# Side-chain replacements in a minibinder for a DUF488 domain-containing protein

The target, a DUF488 domain-containing protein: MTQILEVFTGRIQDWREWHNSDVLFYDITLKSGDRVFAPSAELLYPYKQGLINSREYGEIYYRLLRQRYRKDPEPFEWLIRQRRIALTCYCGHGKFCHRHLLKRPLRKLCEKEGILFIDRGEPQWQSPLVDPENRERRSGR

The starting binder: QKKLIKKLIKLISKEKDKAIRKGAKILLKLGFKVLSKGPVTAKDLLEFFKFMEENIEKSGKKYKAKVVKFIVKVVEKVLNQ

All structures and changes in binding described here come from computation, not from experiment.

## Round 1: L27→N/L35→N/M52→R/S59→A

In the binder's second helix, L27 has no steady partner and L35 lies against target W15. In its third helix, M52 rests on target F25 and S59 on target W78.

The four replacements bring a predicted gain, and the variant becomes the parent sequence. N35 adds a hydrogen bond to target W15, R52 forms a salt bridge with target D27 and a hydrogen bond to the backbone of target S32, and A59 meets target Y26 as well as W78. The new polar pairings and the methyl group between aromatic rings may all help, but their contributions cannot be separated.

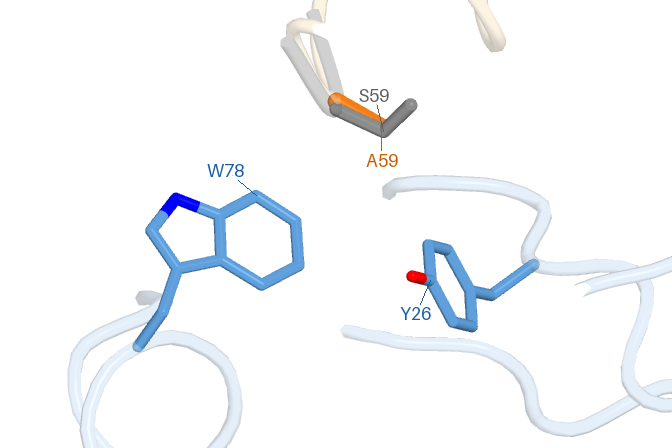
S59→A beside target Y26 and W78, with the old side chain in gray, the new one in orange and target residues in blue. The close-ups each come from a single predicted structure, whose polar contacts are dashed; a bond that most other predictions lack is treated as absent in the text.

## Round 2: F48→Y

Binder F48, in the third helix, sits against target I12 and W15. Tyrosine adds a hydroxyl to its ring.

The variant is predicted to bind more tightly, and Y48 is carried forward. The ring keeps both partners, while binder R52 settles against target F25 and D27. Some second-helix contacts lapse, including that of binder K33 with target Y90. The hydroxyl has no evident partner, so the benefit may come from a small adjustment of the surrounding packing.

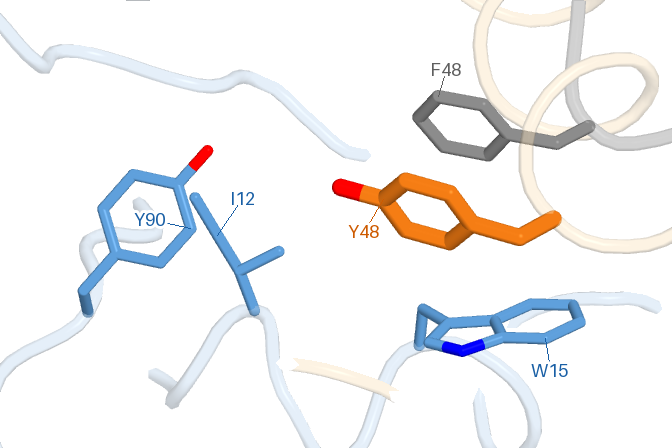
F48→Y with target I12, W15 and Y90.

## Round 3: I26→M/K33→I/V34→L/E47→D

Along the binder's second helix, I26 touches target K31, K33 has no steady contact, and V34 lies against target I12 and Y90. In the third helix, E47 forms a salt bridge with target R16.

Predicted affinity is lower, so the parent sequence stands. M26 keeps the old contact, I33 finds none, and L34 additionally reaches target Q13. The shorter D47 loses the salt bridge, and binder Y48 loses target I12. The larger L34 may disturb the packing around target I12, though no single replacement can be blamed.

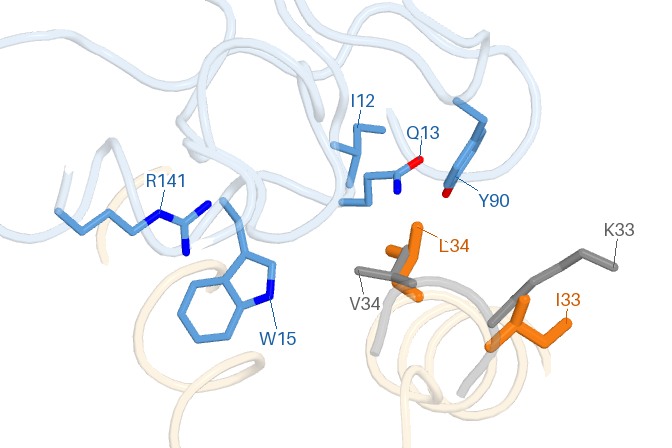
V34→L/K33→I with target I12, Q13, W15 and Y90.

## Round 4: L30→I/Y48→T

Binder L30, in the second helix, leans on target Y90, and binder Y48 spans target I12 and W15.

The result is a large predicted loss, and neither replacement is kept. I30 only grazes target S32 and Y90, while T48 holds target W15 but not I12. The hydrogen bond from binder N35 also disappears. Both new side chains branch close to the backbone, which suits a helix less well, and their limited reach probably leaves this hydrophobic patch poorly covered.

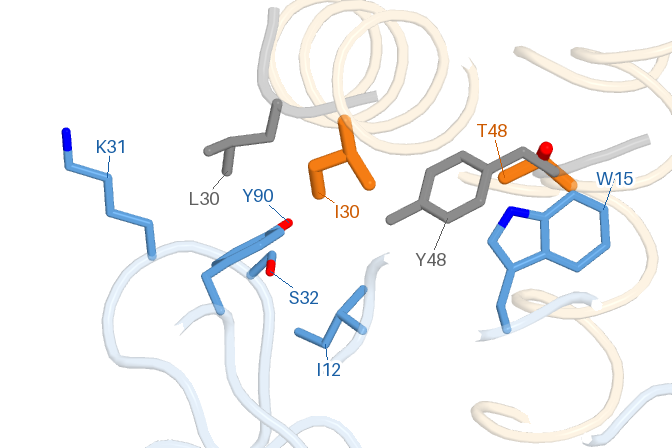
L30→I/Y48→T with target I12, W15, K31, S32 and Y90.

## Round 5: K37→Q/E47→W

Binder K37 lies in the loop after the second helix, without a steady partner. Binder E47 pairs with target R16.

The replacements are predicted to be tolerated, with no advantage, and the parent sequence is retained. Q37 stays free and W47 merely brushes target W15. Binder N35 gains a hydrogen bond to target R16, which may offset the missing salt bridge.

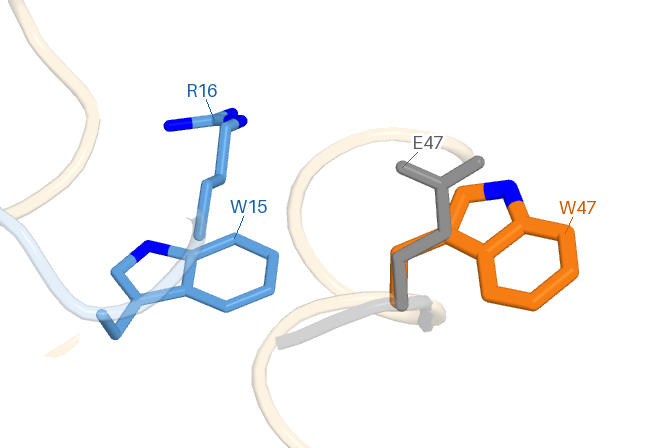
E47→W with target W15 and R16.

## Round 6: L30→S/N35→R/R52→K/A59→S

All four binder positions touch the target: L30 at Y90, N35 through a hydrogen bond to W15, R52 at F25 and D27, and A59 at Y26 and W78.

This combination is computed to be strongly unfavorable and is dropped. The complex cannot be modelled reliably, so there are no new contacts to interpret. The serines remove nonpolar surface, and lysine keeps arginine's charge without its flat guanidinium group. Either could matter, as could the bulk of R35.

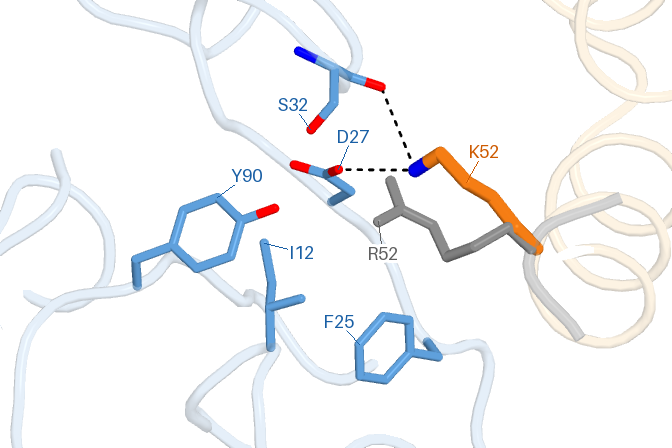
R52→K with target F25, D27 and S32 among the residues drawn.

## Round 7: K37→G

Binder K37 makes no lasting contact from its loop, and glycine removes the side chain altogether.

Predicted affinity is essentially unchanged, and the parent sequence keeps its lysine. G37 makes no steady contact either, suggesting that neither the charge nor the length of lysine contributes much here.

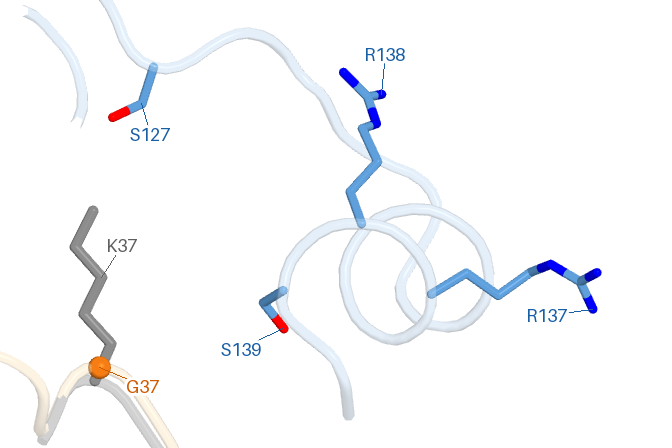
K37→G with target S127, R137, R138 and S139.

## Round 8: V34→A/K37→W/P39→W/R52→T

Binder V34 contacts target I12 and Y90, while binder R52 lies on target F25 and pairs with target D27. The binder's loop residues K37 and P39 have no regular partners.

The variant is predicted to bind far more weakly and is set aside. Its position on the target is uncertain. Shortening V34 and R52 plausibly removes both hydrophobic packing and a salt bridge, but two bulky tryptophans in the loop could also be responsible.

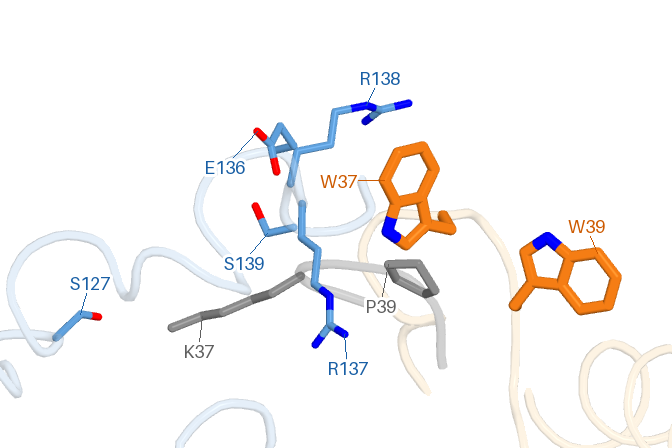
K37→W/P39→W, with the variant laid onto the parent's pose, beside target S127 and E136 to S139.

## Round 9: S36→L

Binder S36 sits just past the end of the second helix and does not steadily touch the target.

Leucine here is predicted to be damaging, so serine stays. L36 only skims target I12, Q13 and W15, and the binder shifts. Binder K33 and N35 take up contacts with target Y90, while binder L30 and V34 lose theirs, and V34 also leaves target I12. The new arrangement apparently fails to repay the hydrophobic packing it displaces.

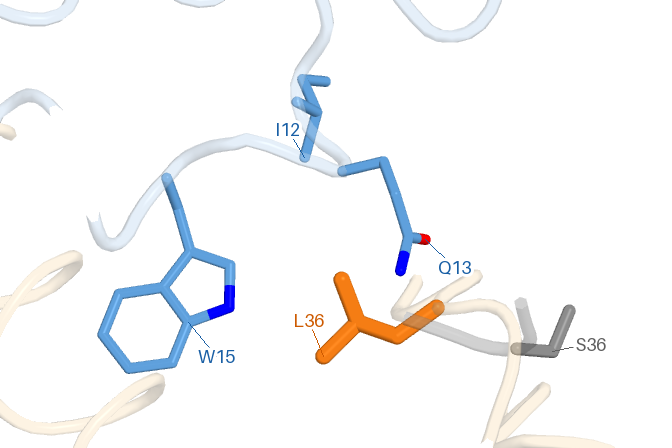
S36→L, with the old binder laid onto the new pose, beside target I12, Q13 and W15.

## Round 10: G23→Q/N55→H

G23, in the binder's second helix, has no steady contact. N55, in the third, rests on target F25 and hydrogen-bonds to its backbone.

The pair is predicted to be advantageous and joins the parent sequence. Q23 forms a hydrogen bond to the backbone of target K31. H55 preserves both interactions of the asparagine and also lies against target L24. Either new contact may help, as may replacing a flexible glycine within a helix.

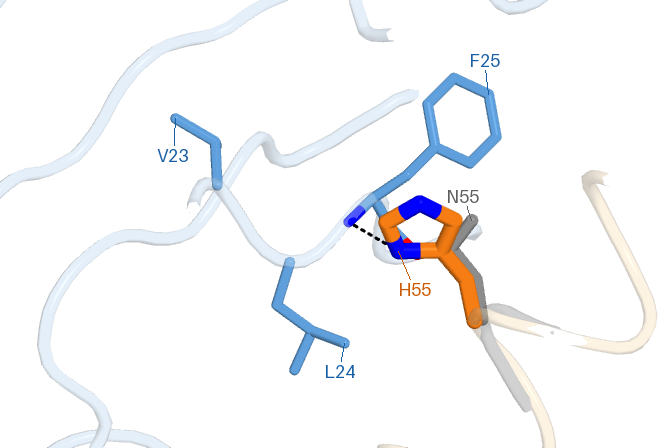
N55→H with target V23, L24 and F25.

## Round 11: E47→R

Binder E47 forms a salt bridge with target R16, and arginine reverses its charge.

Predicted binding stays about the same, and the replacement is not adopted. R47 makes only glancing contact with target W15. Binder N35 gains a hydrogen bond to target R16, while binder Q23 loses its bond to target K31. As in round 5, this salt bridge seems dispensable.

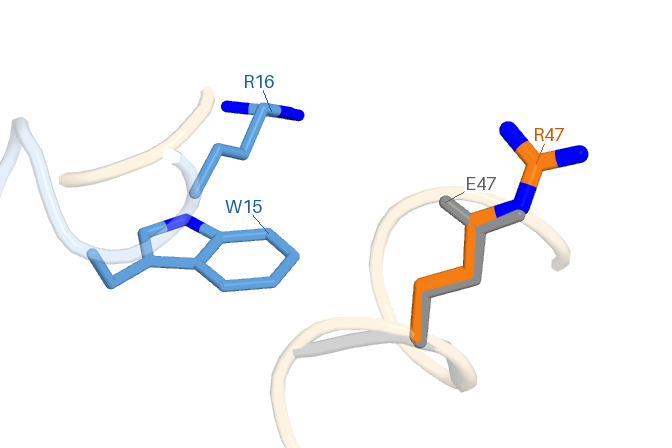
E47→R with target W15 and R16.

## Round 12: K37→R/D44→N

Binder K37 has no steady partner, whereas D44, in the third helix, makes another salt bridge with target R16.

The changes are computed to be neutral, leaving the parent sequence in place. R37 pairs with target D14 but also approaches the like charge of target R11. N44 hardly reaches target R16, and the hydrogen bond from binder Q23 lapses. These effects may cancel, or each may simply be small.

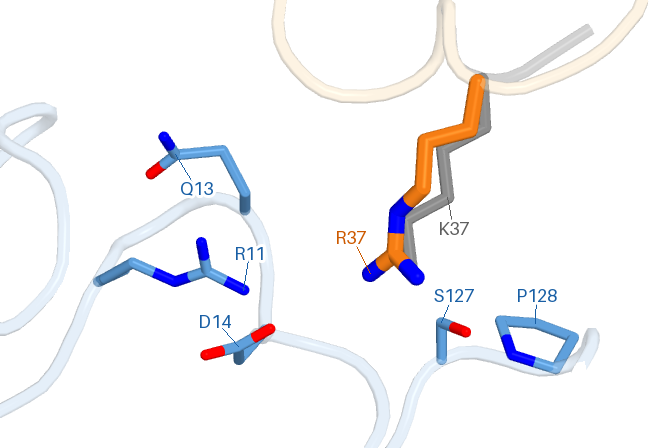
K37→R with target R11, Q13 and D14 among the residues drawn.

## Round 13: L30→F/K37→T/D44→S/E47→I

Binder L30 now lies against target K31 and Y90. Binder K37 is free, and binder D44 and E47 both pair with target R16.

A predicted loss follows, and the set is discarded. F30 keeps target Y90 but trades target K31 for I12, which binder Y48 ceases to touch. T37 and S44 have no steady partners, and I47 meets target W15. The phenyl ring may compete with Y48 for space, or losing both salt bridges may cost more than losing one.

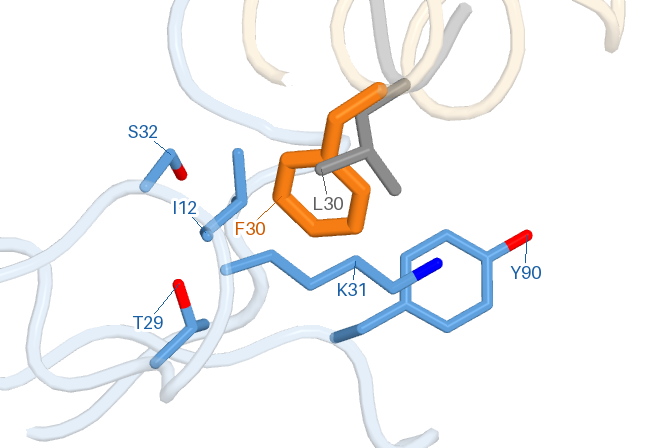
L30→F with target I12, T29, K31, S32 and Y90.

## Round 14: E47→M/A59→I

Binder E47 pairs with target R16. Farther along the same helix, A59 sits against target Y26 and W78.

There is no clear predicted gain or loss, and the parent sequence remains. M47 scarcely touches target W15, and binder N35 again bonds to target R16. I59 keeps both aromatic partners and, along with binder K58, reaches target L24. The site seems to have room for a larger side chain without rewarding it.

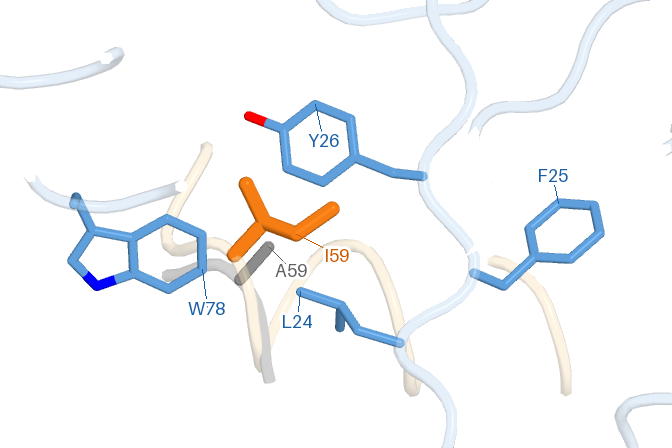
A59→I with target L24, F25, Y26 and W78.

## Round 15: K64→S

K64, in the binder's fourth helix, touches target G33 and donates a hydrogen bond to its backbone.

Serine is predicted to be tolerated but offers no improvement, so lysine stays. S64 makes no steady contact, while binder K61 gains a hydrogen bond to target Y26. That bond may compensate, or the original one may be worth little in competition with water.

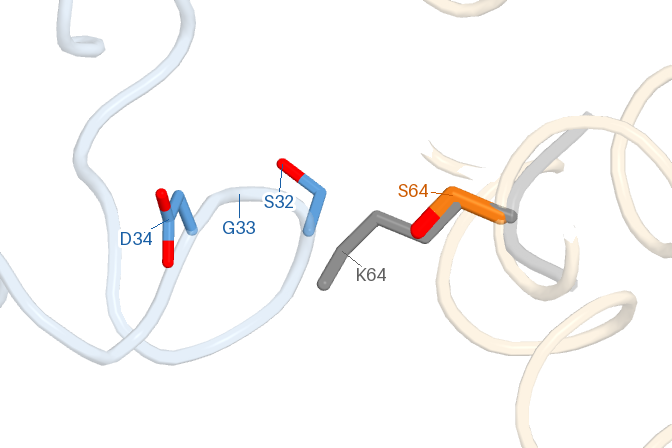
K64→S with target S32, G33 and D34.

## Round 16: N27→I/L30→Y/F51→L/K64→L

Binder N27 grazes target K31 and S32, L30 contacts target K31 and Y90, and K64 bonds to target G33. Binder F51, in the third helix, nestles among target W15, W18, H19 and F25.

Predicted affinity is much lower, and none of the replacements is kept. I27 meets target S32, Y30 keeps the leucine's partners, and L64 touches target G33 without the hydrogen bond. L51 retains only target W15, and binder V34 loses target I12. Withdrawing the ring from its aromatic pocket is a likely cause, although it is not tested alone.

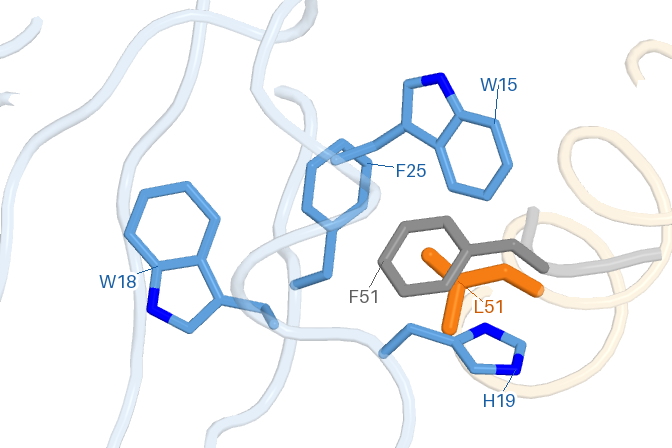
F51→L with target W15, W18, H19 and F25.

## Round 17: V34→W/A59→I

Binder V34 fits against target I12 and Y90, and binder A59 against target Y26 and W78.

This variant is predicted to bind more weakly and is not carried forward. W34 keeps target Y90 but exchanges target I12 for Q13, while I59 again adds target L24. Since I59 is part of a neutral pair in round 14, suspicion falls on the tryptophan, which is probably too large for the valine's place.

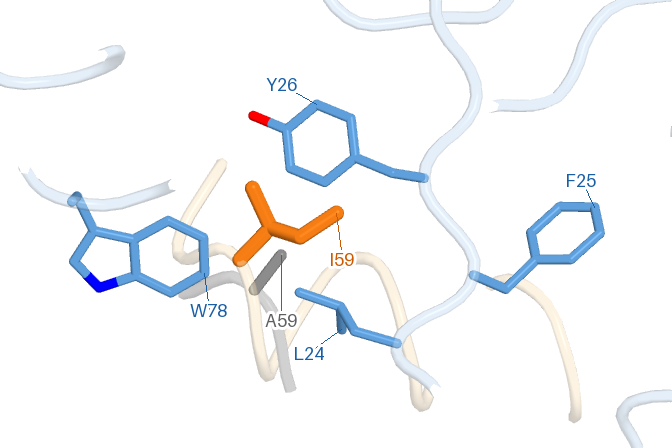
A59→I beside target L24, F25, Y26 and W78.

## What the predictions favor

The best design is the parent sequence from round 10. It carries G23→Q/L27→N/L35→N/F48→Y/M52→R/N55→H/S59→A and is predicted to bind far more tightly than the starting binder, with a confidently modelled interface.

Its sequence: QKKLIKKLIKLISKEKDKAIRKQAKINLKLGFKVNSKGPVTAKDLLEYFKFREEHIEKAGKKYKAKVVKFIVKVVEKVLNQ

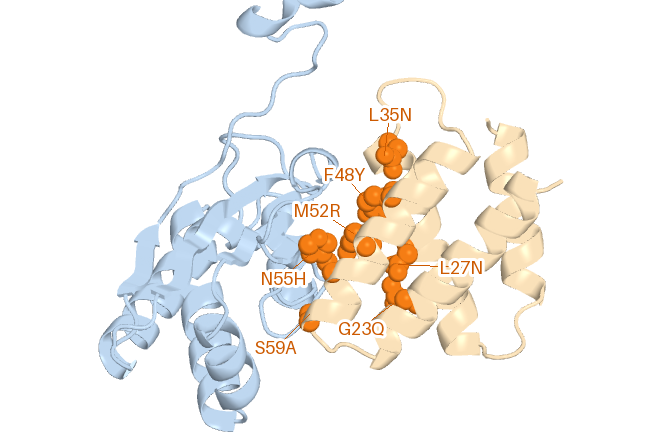
The whole final complex, with the target in pale blue, the binder in pale orange and side chains that differ from the start as orange spheres.

The predictions favor a third helix that presents aromatic rings to the surface around target W15. Binder Y48 spans target I12 and W15, and binder F51 sits among target W15, W18, H19 and F25. Farther along, the favored design has an arginine at 52 to pair with target D27, a histidine at 55 to bond to the backbone of target F25, and a nonpolar residue at 59, where alanine suffices, against target Y26 and W78. Of the retained replacements, only Y48 has a predicted benefit demonstrated in isolation.

On the binder's second helix, the predictions favor moderately sized aliphatic residues, L30 and V34, over the patch formed by target I12 and Y90. Polar Q23 and N35 flank them and offer hydrogen bonds. Binder positions 37, 47 and 64 appear more permissive, though keeping an acid at 44 or 47 opposite target R16 seems prudent.

The changes to avoid are those that accompany predicted losses, mostly in combinations: removing the ring at binder position 48 or 51, giving up R52, or changing the size or shape of L30 and V34. Leucine at 36 is computed to be unfavorable by itself, a reminder that replacing a residue with no steady contact can still move the binder off its preferred packing.